The starting design was a nanobody set against the ascorbate-specific PTS system EIIA component from Coriobacteriia, with all three CDRs touching the target. All structures and effects on binding described here came from computation, and none was measured.

Target: MLKDLLTTDLVSIGAHAEDWREAVRVAGGLLERAGKCDSSYTDAMIASVEKFGPYMVLEEGIAMPHAQSDGNVSEPGICVVTLAEPVKFGHEEFDPVRVLIGICAPDPKAHLAALSELSVIFECEDVVDRLCACKSAEEVLATIEALL

Starting nanobody: QVQLQESGGGLVQAGGSLRLSCAASERTIINLAIGWFRQGPGKEREFAAAITRNGGITYYADSVKGRFTISRDNDKNTVYLQMNSLKPDDTAVYYCAAMLFFLEDYVSVPEAYLYWGQGTQVTVSS

Co-folded model of the target and the binder:
């Protein structure tokens, strides 16, 4: 299901970000450029971290940018970003982040289903190292597919 | 991965109080938004209360607002549900659940919670 949504144009390898806001904008930008959402969805992800703290940091080294959609997501989407340098989100346990898996969906049910399908990734202890070792978008797709 | 353990259930007279506890294993509870749900006899599971991970923002179902208080003690890695002025209609199995990926509008939606405890029975006699 979600593996069918990840294409090479939704992968960014070795992305540069000076802080967590820039890292989230890299992930949001991939979804925006692929036509999945507009920039207000990315703004919502950032605003949610400012309000609730680094909720999107789910395990050591990995964040899953997501927010509630509000008419700003037209299609379901998933993106993968590996960072050139780790970025701190302010999480007490799981910082710094090296990988972001961003997700959007226009429908609350699809949104929850997508998050549940991806939860398997966060149980794999070496997923961050495996994704960061990828040298191409195709390798990232294969790695994600093997986990799902 | 995350295991949740409820405690504190039991039998209590109407008008009485109980305090439920929810402790997490393998992950500090501060990293989880925690919700309490309950399922009475012959009913669907329904939302009672929730507390956000870092900010301590709380949410309550209308049926328990003013009588139940959710709180967290991060030093003890525990979330509490203080239940006062209990009524027979509060009789249910109470589950704590954790929302890993926080979505505020979904705090009352059981499907948004990935990790669930085994439940603890609360029985309120008249």
């Amino acid at each position: 299901m979600l593996k069918d949504l990840l294409t090479t144009d939704l992968v960014s390898i070795g992305a540069h970000a000076e802080d967590w806001r820039e890292a989230v904008r890299v992930a949001g930008g991939l979804l925006e450029r692929a036509g999945k959402c507009d920039s207000s969805y990315t703004d919502a992800m950032i605003a949610s971290v400012e309000k609730f703290g680094p909720y999107m940091v789910l395990e050591e080294g990995i964040a899953m940018p997501h927010a509630q959609s509000d008419g700003n997501v037209s299609e379901p989407g998933i993106c993968v970003v590996t960072l050139a340098e780790p970025v701190k989100f302010g999480h007490e346990e799981f910082d710094p982040v090296r990988v972001l898996i961003g997700i959007c969906a226009p429908d609350p049910k699809a949104h929850l289903a997508a998050l549940s399908e991806l939860s398997v990734i966060f149980e794999c202890e070496d997923v961050v190292d495996r994704l960061c070792a990828c040298k191409s978008a195709e390798e990232v797709l294969a790695t994600i597919e093997a986990l799902l | 991965q995350v295991q949740l353990q409820e405690s504190g259930g039991g039998l209590v007279q109407a008008g009485g109080s109980l305090r439920l506890s929810c402790a997490a294993s393998e992950r500090t509870i501060i990293n989880l938004a925690i919700g309490w749900f309950r399922q009475g006899p012959g009913k669907e599971r329904e939302f009672a209360a929730a507390i956000t991970r870092n900010g301590g923002i709380t949410y309550y179902a209308d049926s328990v607002k003013g009588r139940f208080t959710i709180s967290r003690d991060n030093d003890k890695n525990t979330v509490y549900l203080q239940m006062n002025s209990l009524k027979p209609d509060d009789t249910a199995v109470y589950y704590c659940a954790a929302m890993l990926f926080f979505l505020e509008d979904y705090v009352s939606v059981p499907e948004a919670y990935l990790y669930w405890g085994q439940g603890t029975q609360v029985t309120v006699s008249s």

Numbering runs sequentially along each chain, without an antibody scheme. CDR3 lay across target F52, Y55, H66 and the helix carrying L112 and L115, with binder E104 salt-bridged to target K51. CDR1 reached target E59, H91 and E93, and CDR2 rested on target F52 and Y55. This design was the first template, the best so far on which each mutant was built and against which it was judged.

I57L+A112G changed a CDR2 residue lying on target F52 and a CDR3 residue lying on target L112. Predicted binding was essentially unchanged, and the template stayed. Leucine kept the F52 contact, as suits a similar hydrophobic side chain, while glycine only grazed L112, suggesting that the alanine's methyl contributed little.

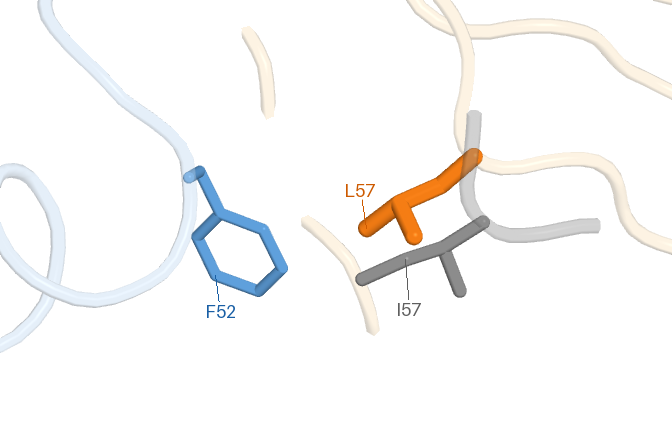
I57L beside target F52, with the old side chain gray, the new one orange and target residues blue. In every panel, a dashed line is a polar contact in that particular model; the discussion ignores those that don't recur across predictions.

F101I+D105K altered two CDR3 residues, the first touching target H66 and L115 and the second target Q68. The mutant came out level in the prediction and was not kept. It took a different pose, with isoleucine on target L58 and F122 and lysine salt-bridged to target E92, so the tie said little about either position in the original arrangement.

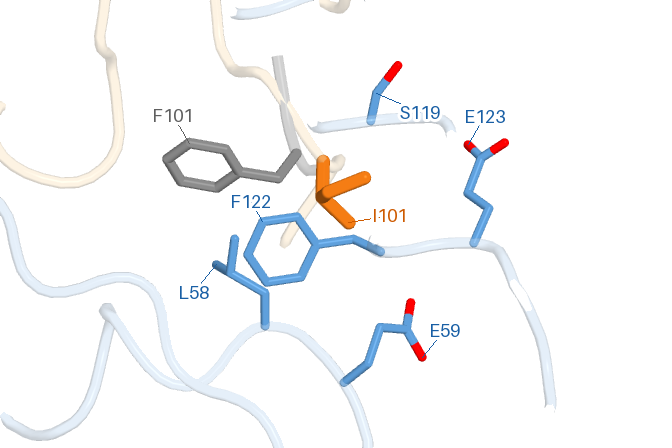
F101I near target L58, S119 and F122, with the old binder laid onto the new pose.

In CDR1, I30R+L32P replaced an isoleucine that brushed target E92 and a leucine with no stable partner. The pair was predicted to strengthen binding and became the template. Arginine formed a salt bridge with target E93, and proline settled against target Y55. Binder T28 and N31 lost hydrogen bonds, but the backbone of binder F102 gained one to target H66. Charge pairing and a stiffer loop may both have helped.

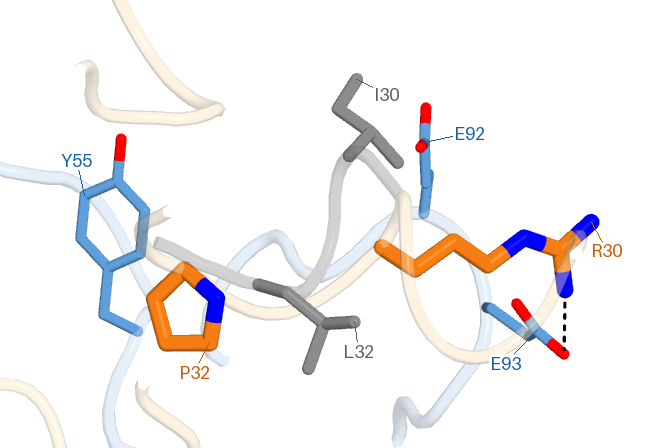
I30R+L32P with target Y55, E92 and E93.

F102W+E111K enlarged the CDR3 ring resting on target F52 and Y55 and reversed a charge at the edge of target L112. It underperformed in silico and was dropped. Tryptophan kept the phenylalanine's contacts, and lysine found no lasting partner. The contacts did not explain the loss.

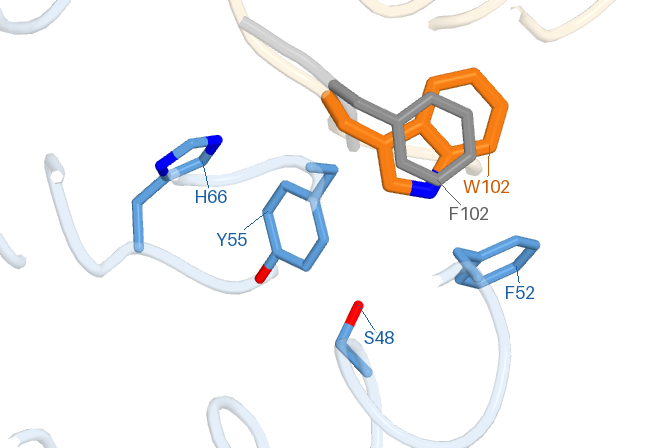
F102W among target S48, F52, Y55 and H66.

P32F+Y59N exchanged the proline on target Y55 and a CDR2 tyrosine that just reached target F52. Affinity was expected to fall sharply, and the template stood. No reliable pose emerged. A bulky ring may have disturbed CDR1, or the tyrosine may have supported the nanobody's own structure.

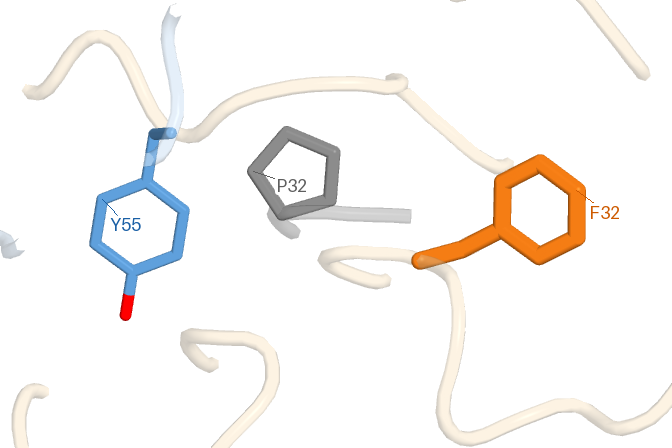
P32F beside target Y55, with the mutant laid onto the earlier design's pose.

R53W replaced a CDR2 arginine that was then salt-bridged to target E92. The mutant performed about as well as the template in silico and was set aside. Tryptophan leaned on target H91, apparently trading a charge pair for ring contact of similar worth.

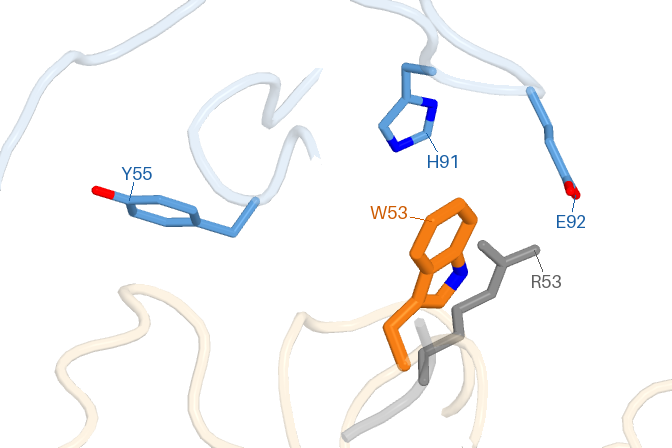
R53W near target Y55, H91 and E92.

Y106R+A112V changed a CDR3 tyrosine covering target P108 and L112, and the alanine now skimming that same leucine. The mutant came out far behind in the prediction and was discarded. It could not be placed with confidence. Arginine may be a poor cover for this nonpolar patch, though the bulkier valine could also have interfered.

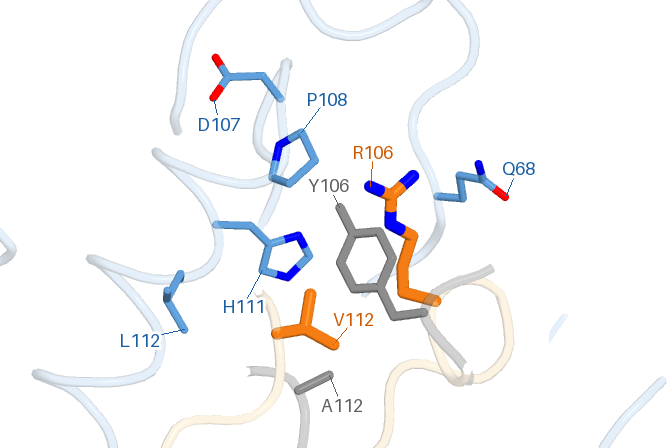
Y106R+A112V near target Q68, P108, H111 and L112.

P32E+F102M altered two residues that both touched target Y55, the phenylalanine also contacting target F52 and H66. The pair was predicted to weaken binding and was not retained. Both new side chains still met Y55, but the backbone hydrogen bond to H66 disappeared, and binder L103 left target H66 and A67. Flexible side chains probably held this aromatic surface less well than the rings they replaced.

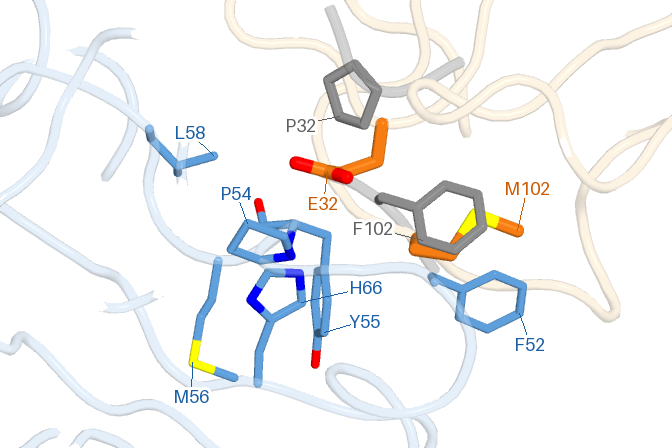
P32E+F102M with target F52, Y55, L58 and H66.

Y59P+E104R replaced the tyrosine at the margin of target F52 and the CDR3 glutamate that touched F52 and paired with target K51. A large reduction in affinity was expected, so the template remained. There was no dependable pose to inspect. Arginine facing lysine would be repulsive, but proline could also distort the CDR2 strand, and the earlier mutant lacking binder Y59 had fared similarly.

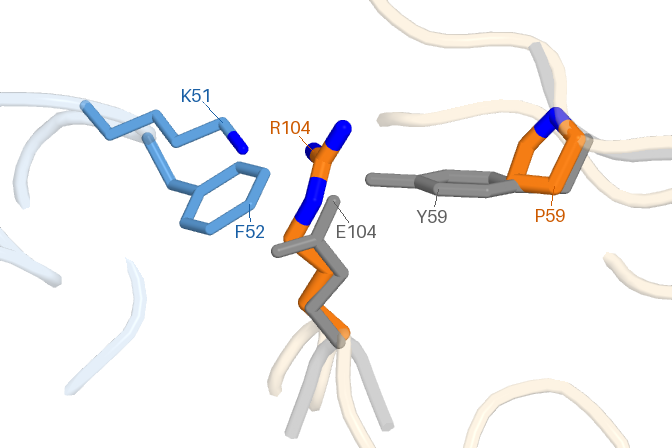
Y59P+E104R near target K51 and F52, with the mutant laid onto the earlier design's pose.

I57L+Y106S revisited the isoleucine on target F52 and the tyrosine on target P108 and L112. It came out behind in the prediction and was rejected. Leucine again held F52, whereas serine scarcely reached target Q68 and P108, and the pose shifted. Since I57L had appeared in a neutral mutant, the missing ring was the likelier cause.

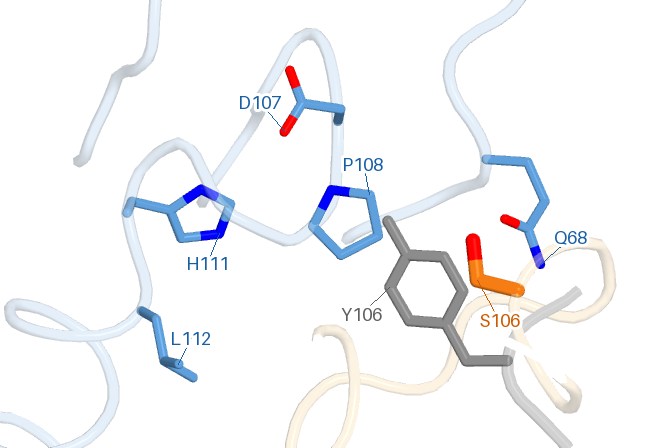
Y106S near target Q68, P108, H111 and L112.

F101L changed only the phenylalanine that now spanned target L58, M64, L115, S119 and F122. It was predicted to weaken binding, and phenylalanine stayed. Leucine kept M64 and L115 and met target H66, I103 and H111, but gave up the other partners. The smaller side chain probably filled this broad hydrophobic site less completely.

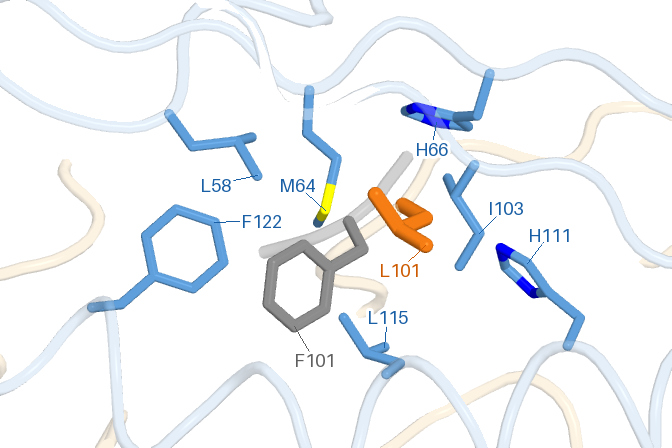
F101L among target L58, M64, H66, I103, L115 and F122.

F101N+F102K replaced that phenylalanine together with its neighbor on target F52, Y55 and H66. The mutant underperformed in silico and was abandoned. In a different pose, asparagine made only glancing contact with target L58, E59 and F94, and lysine with target E93. Polar side chains presumably could not anchor CDR3 on the hydrophobic surface.

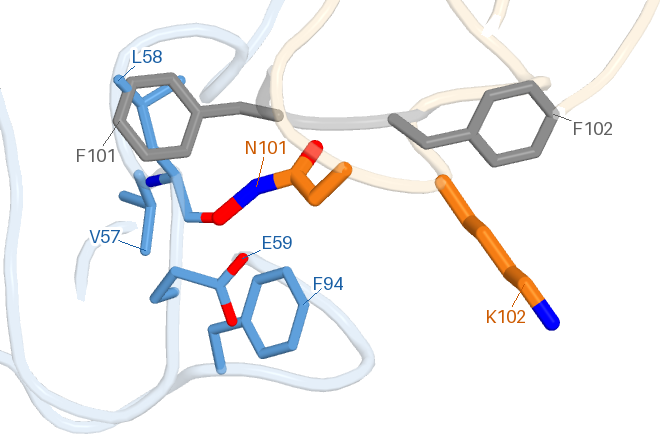
F101N+F102K near target L58, E59 and F94, with the old binder laid onto the new pose.

N31L+L103Y paired a CDR1 asparagine that no longer had a steady contact with a CDR3 leucine on target H66, A67 and H111. It was expected to enhance affinity and became the template. Tyrosine kept H66 and A67 and extended to target Q68 and P108, while binder F101 moved toward target H66 and I103. The new leucine had no steady partner, so the wider reach of the tyrosine seemed the more plausible explanation, though it was not tested alone.

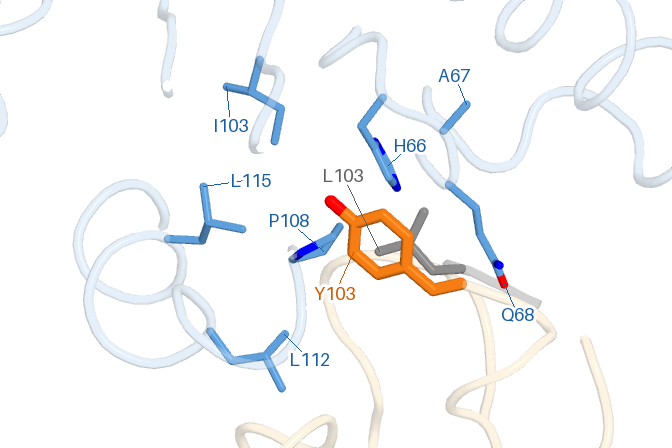
L103Y with target H66, A67, Q68 and P108.

R53W was then made on this template, where the arginine paired with target E93. It outperformed in silico and was carried forward. Tryptophan lay against target G53, P54, Y55 and H91 and hydrogen-bonded to the backbone of target F52. The same mutation had been neutral earlier, so the intervening changes had probably positioned the indole to use both its flat face and its NH.

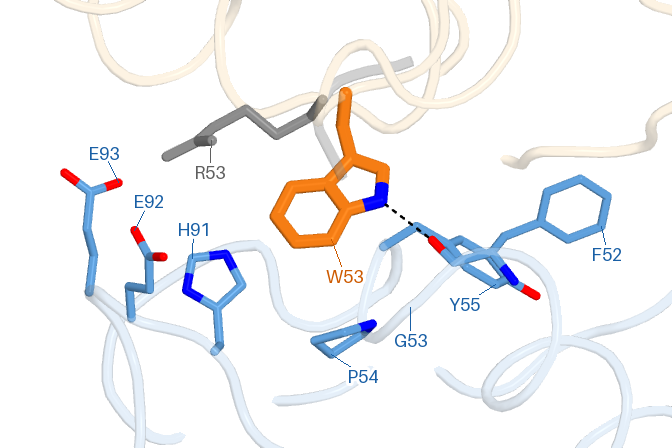
R53W against target F52, G53, P54, Y55 and H91.

A112E put a charge in place of the alanine that lightly touched target L112. No appreciable change in affinity was predicted, and alanine was kept. Glutamate reached target P108 while binder L114 lost target L112 and S116, perhaps an even exchange.

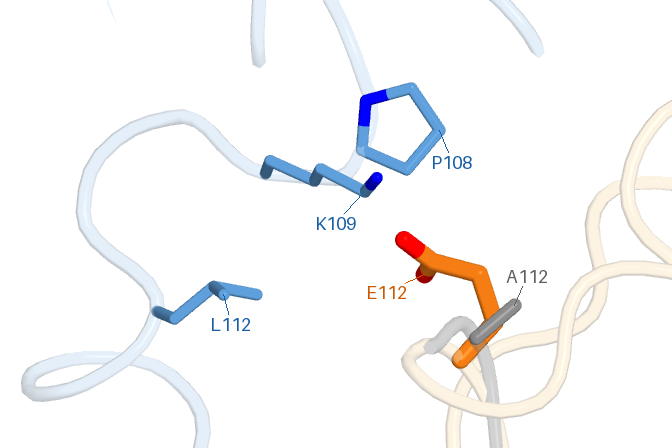
A112E near target P108, K109 and L112.

R27L+I57S replaced a CDR1 arginine bonded to target E59 and the backbone of target F122, along with the isoleucine on target F52. The prediction put it level with the template, which stayed. Leucine only skimmed E59, and serine hardly reached F52, suggesting that neither original contact was essential.

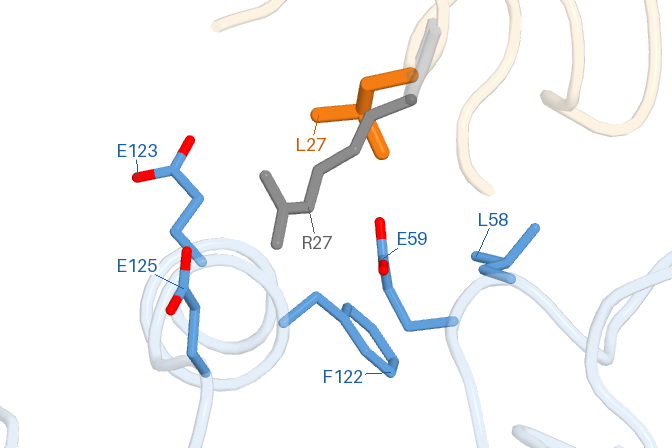
R27L near target L58, E59, F122 and E123.

R30V shortened the residue that paired with target E93 and rested on target F94. It was expected to reduce affinity and was not adopted. Valine touched target L58 and F94 and made a backbone hydrogen bond to L58, but the salt bridge was gone and binder Y103 lost target H66. The long, charged arginine apparently suited this acidic loop better.

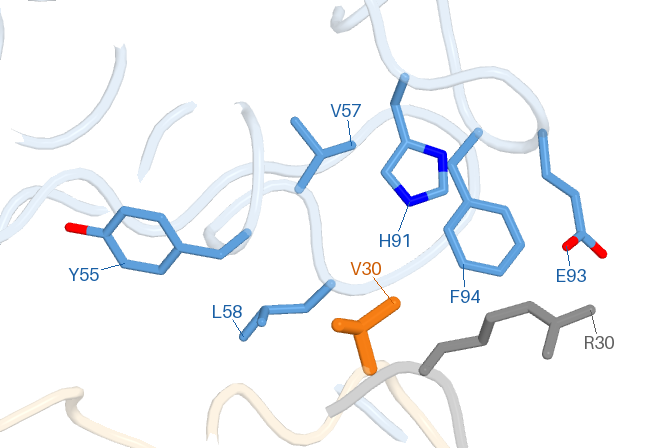
R30V with target L58, H91, E93 and F94.

R27F+G56R changed the arginine engaging target E59 and F122, and a CDR2 glycine with no stable contact. The mutant came out ahead in the prediction and became the template. Phenylalanine sat against target F122, binder Y106 gained target Q68, and the new arginine had no steady partner. Ring-to-ring contact could explain a gain that the R27L mutant lacked, although an indirect effect of G56R was not excluded.

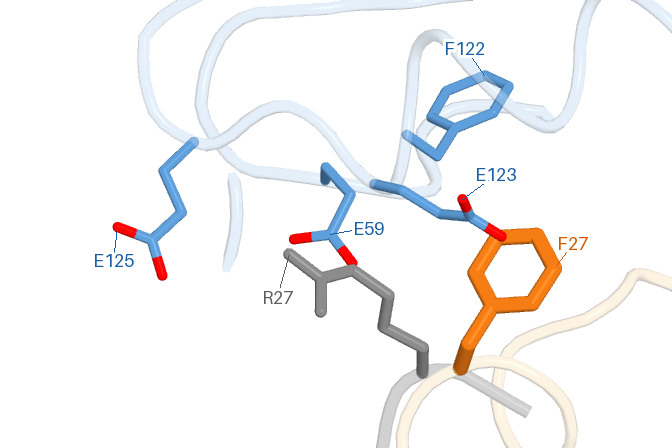
R27F near target E59, F122 and E123.

That template was the best design overall, carrying R27F+I30R+N31L+L32P+R53W+G56R+L103Y. It was predicted to bind far more strongly than the start, with a confidently modelled interface.

Final nanobody: QVQLQESGGGLVQAGGSLRLSCAASEFTIRLPAIGWFRQGPGKEREFAAAITWNGRITYYADSVKGRFTISRDNDKNTVYLQMNSLKPDDTAVYYCAAMLFFYEDYVSVPEAYLYWGQGTQVTVSS

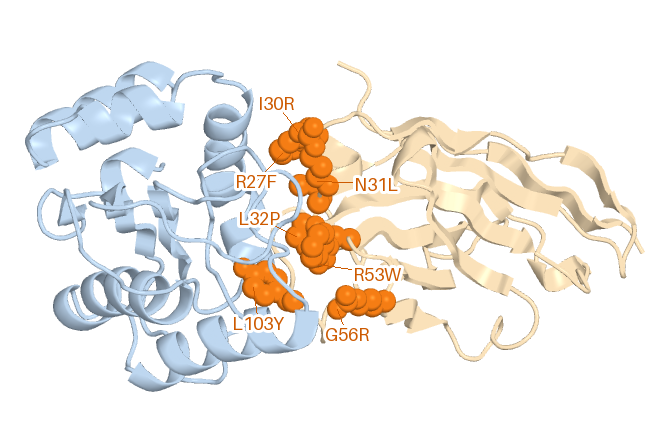
The final complex, with the target pale blue, the binder pale orange and side chains that differ from the start as orange spheres.

The predictions favored a binder that covered this target with rings. In CDR3, that meant F101 in the hydrophobic site around target M64 and L115, F102 on target F52 and Y55, Y103 along target H66 to Q68, and Y106 on target P108. Around them, the preferred residues were W53 against the target loop from G53 to Y55, P32 on target Y55, and F27 on target F122. Charge fitted at the edges, with binder E104 opposite target K51 and binder R30 by the target's acidic loop, although the final model showed R30 only against target F94. Binder positions 57 and 112 appeared fairly tolerant. The predictions argued against shrinking F101 or R30 and, on the weaker evidence of paired mutations, against replacing binder P32, Y59, F102 or Y106 or placing a positive charge opposite target K51.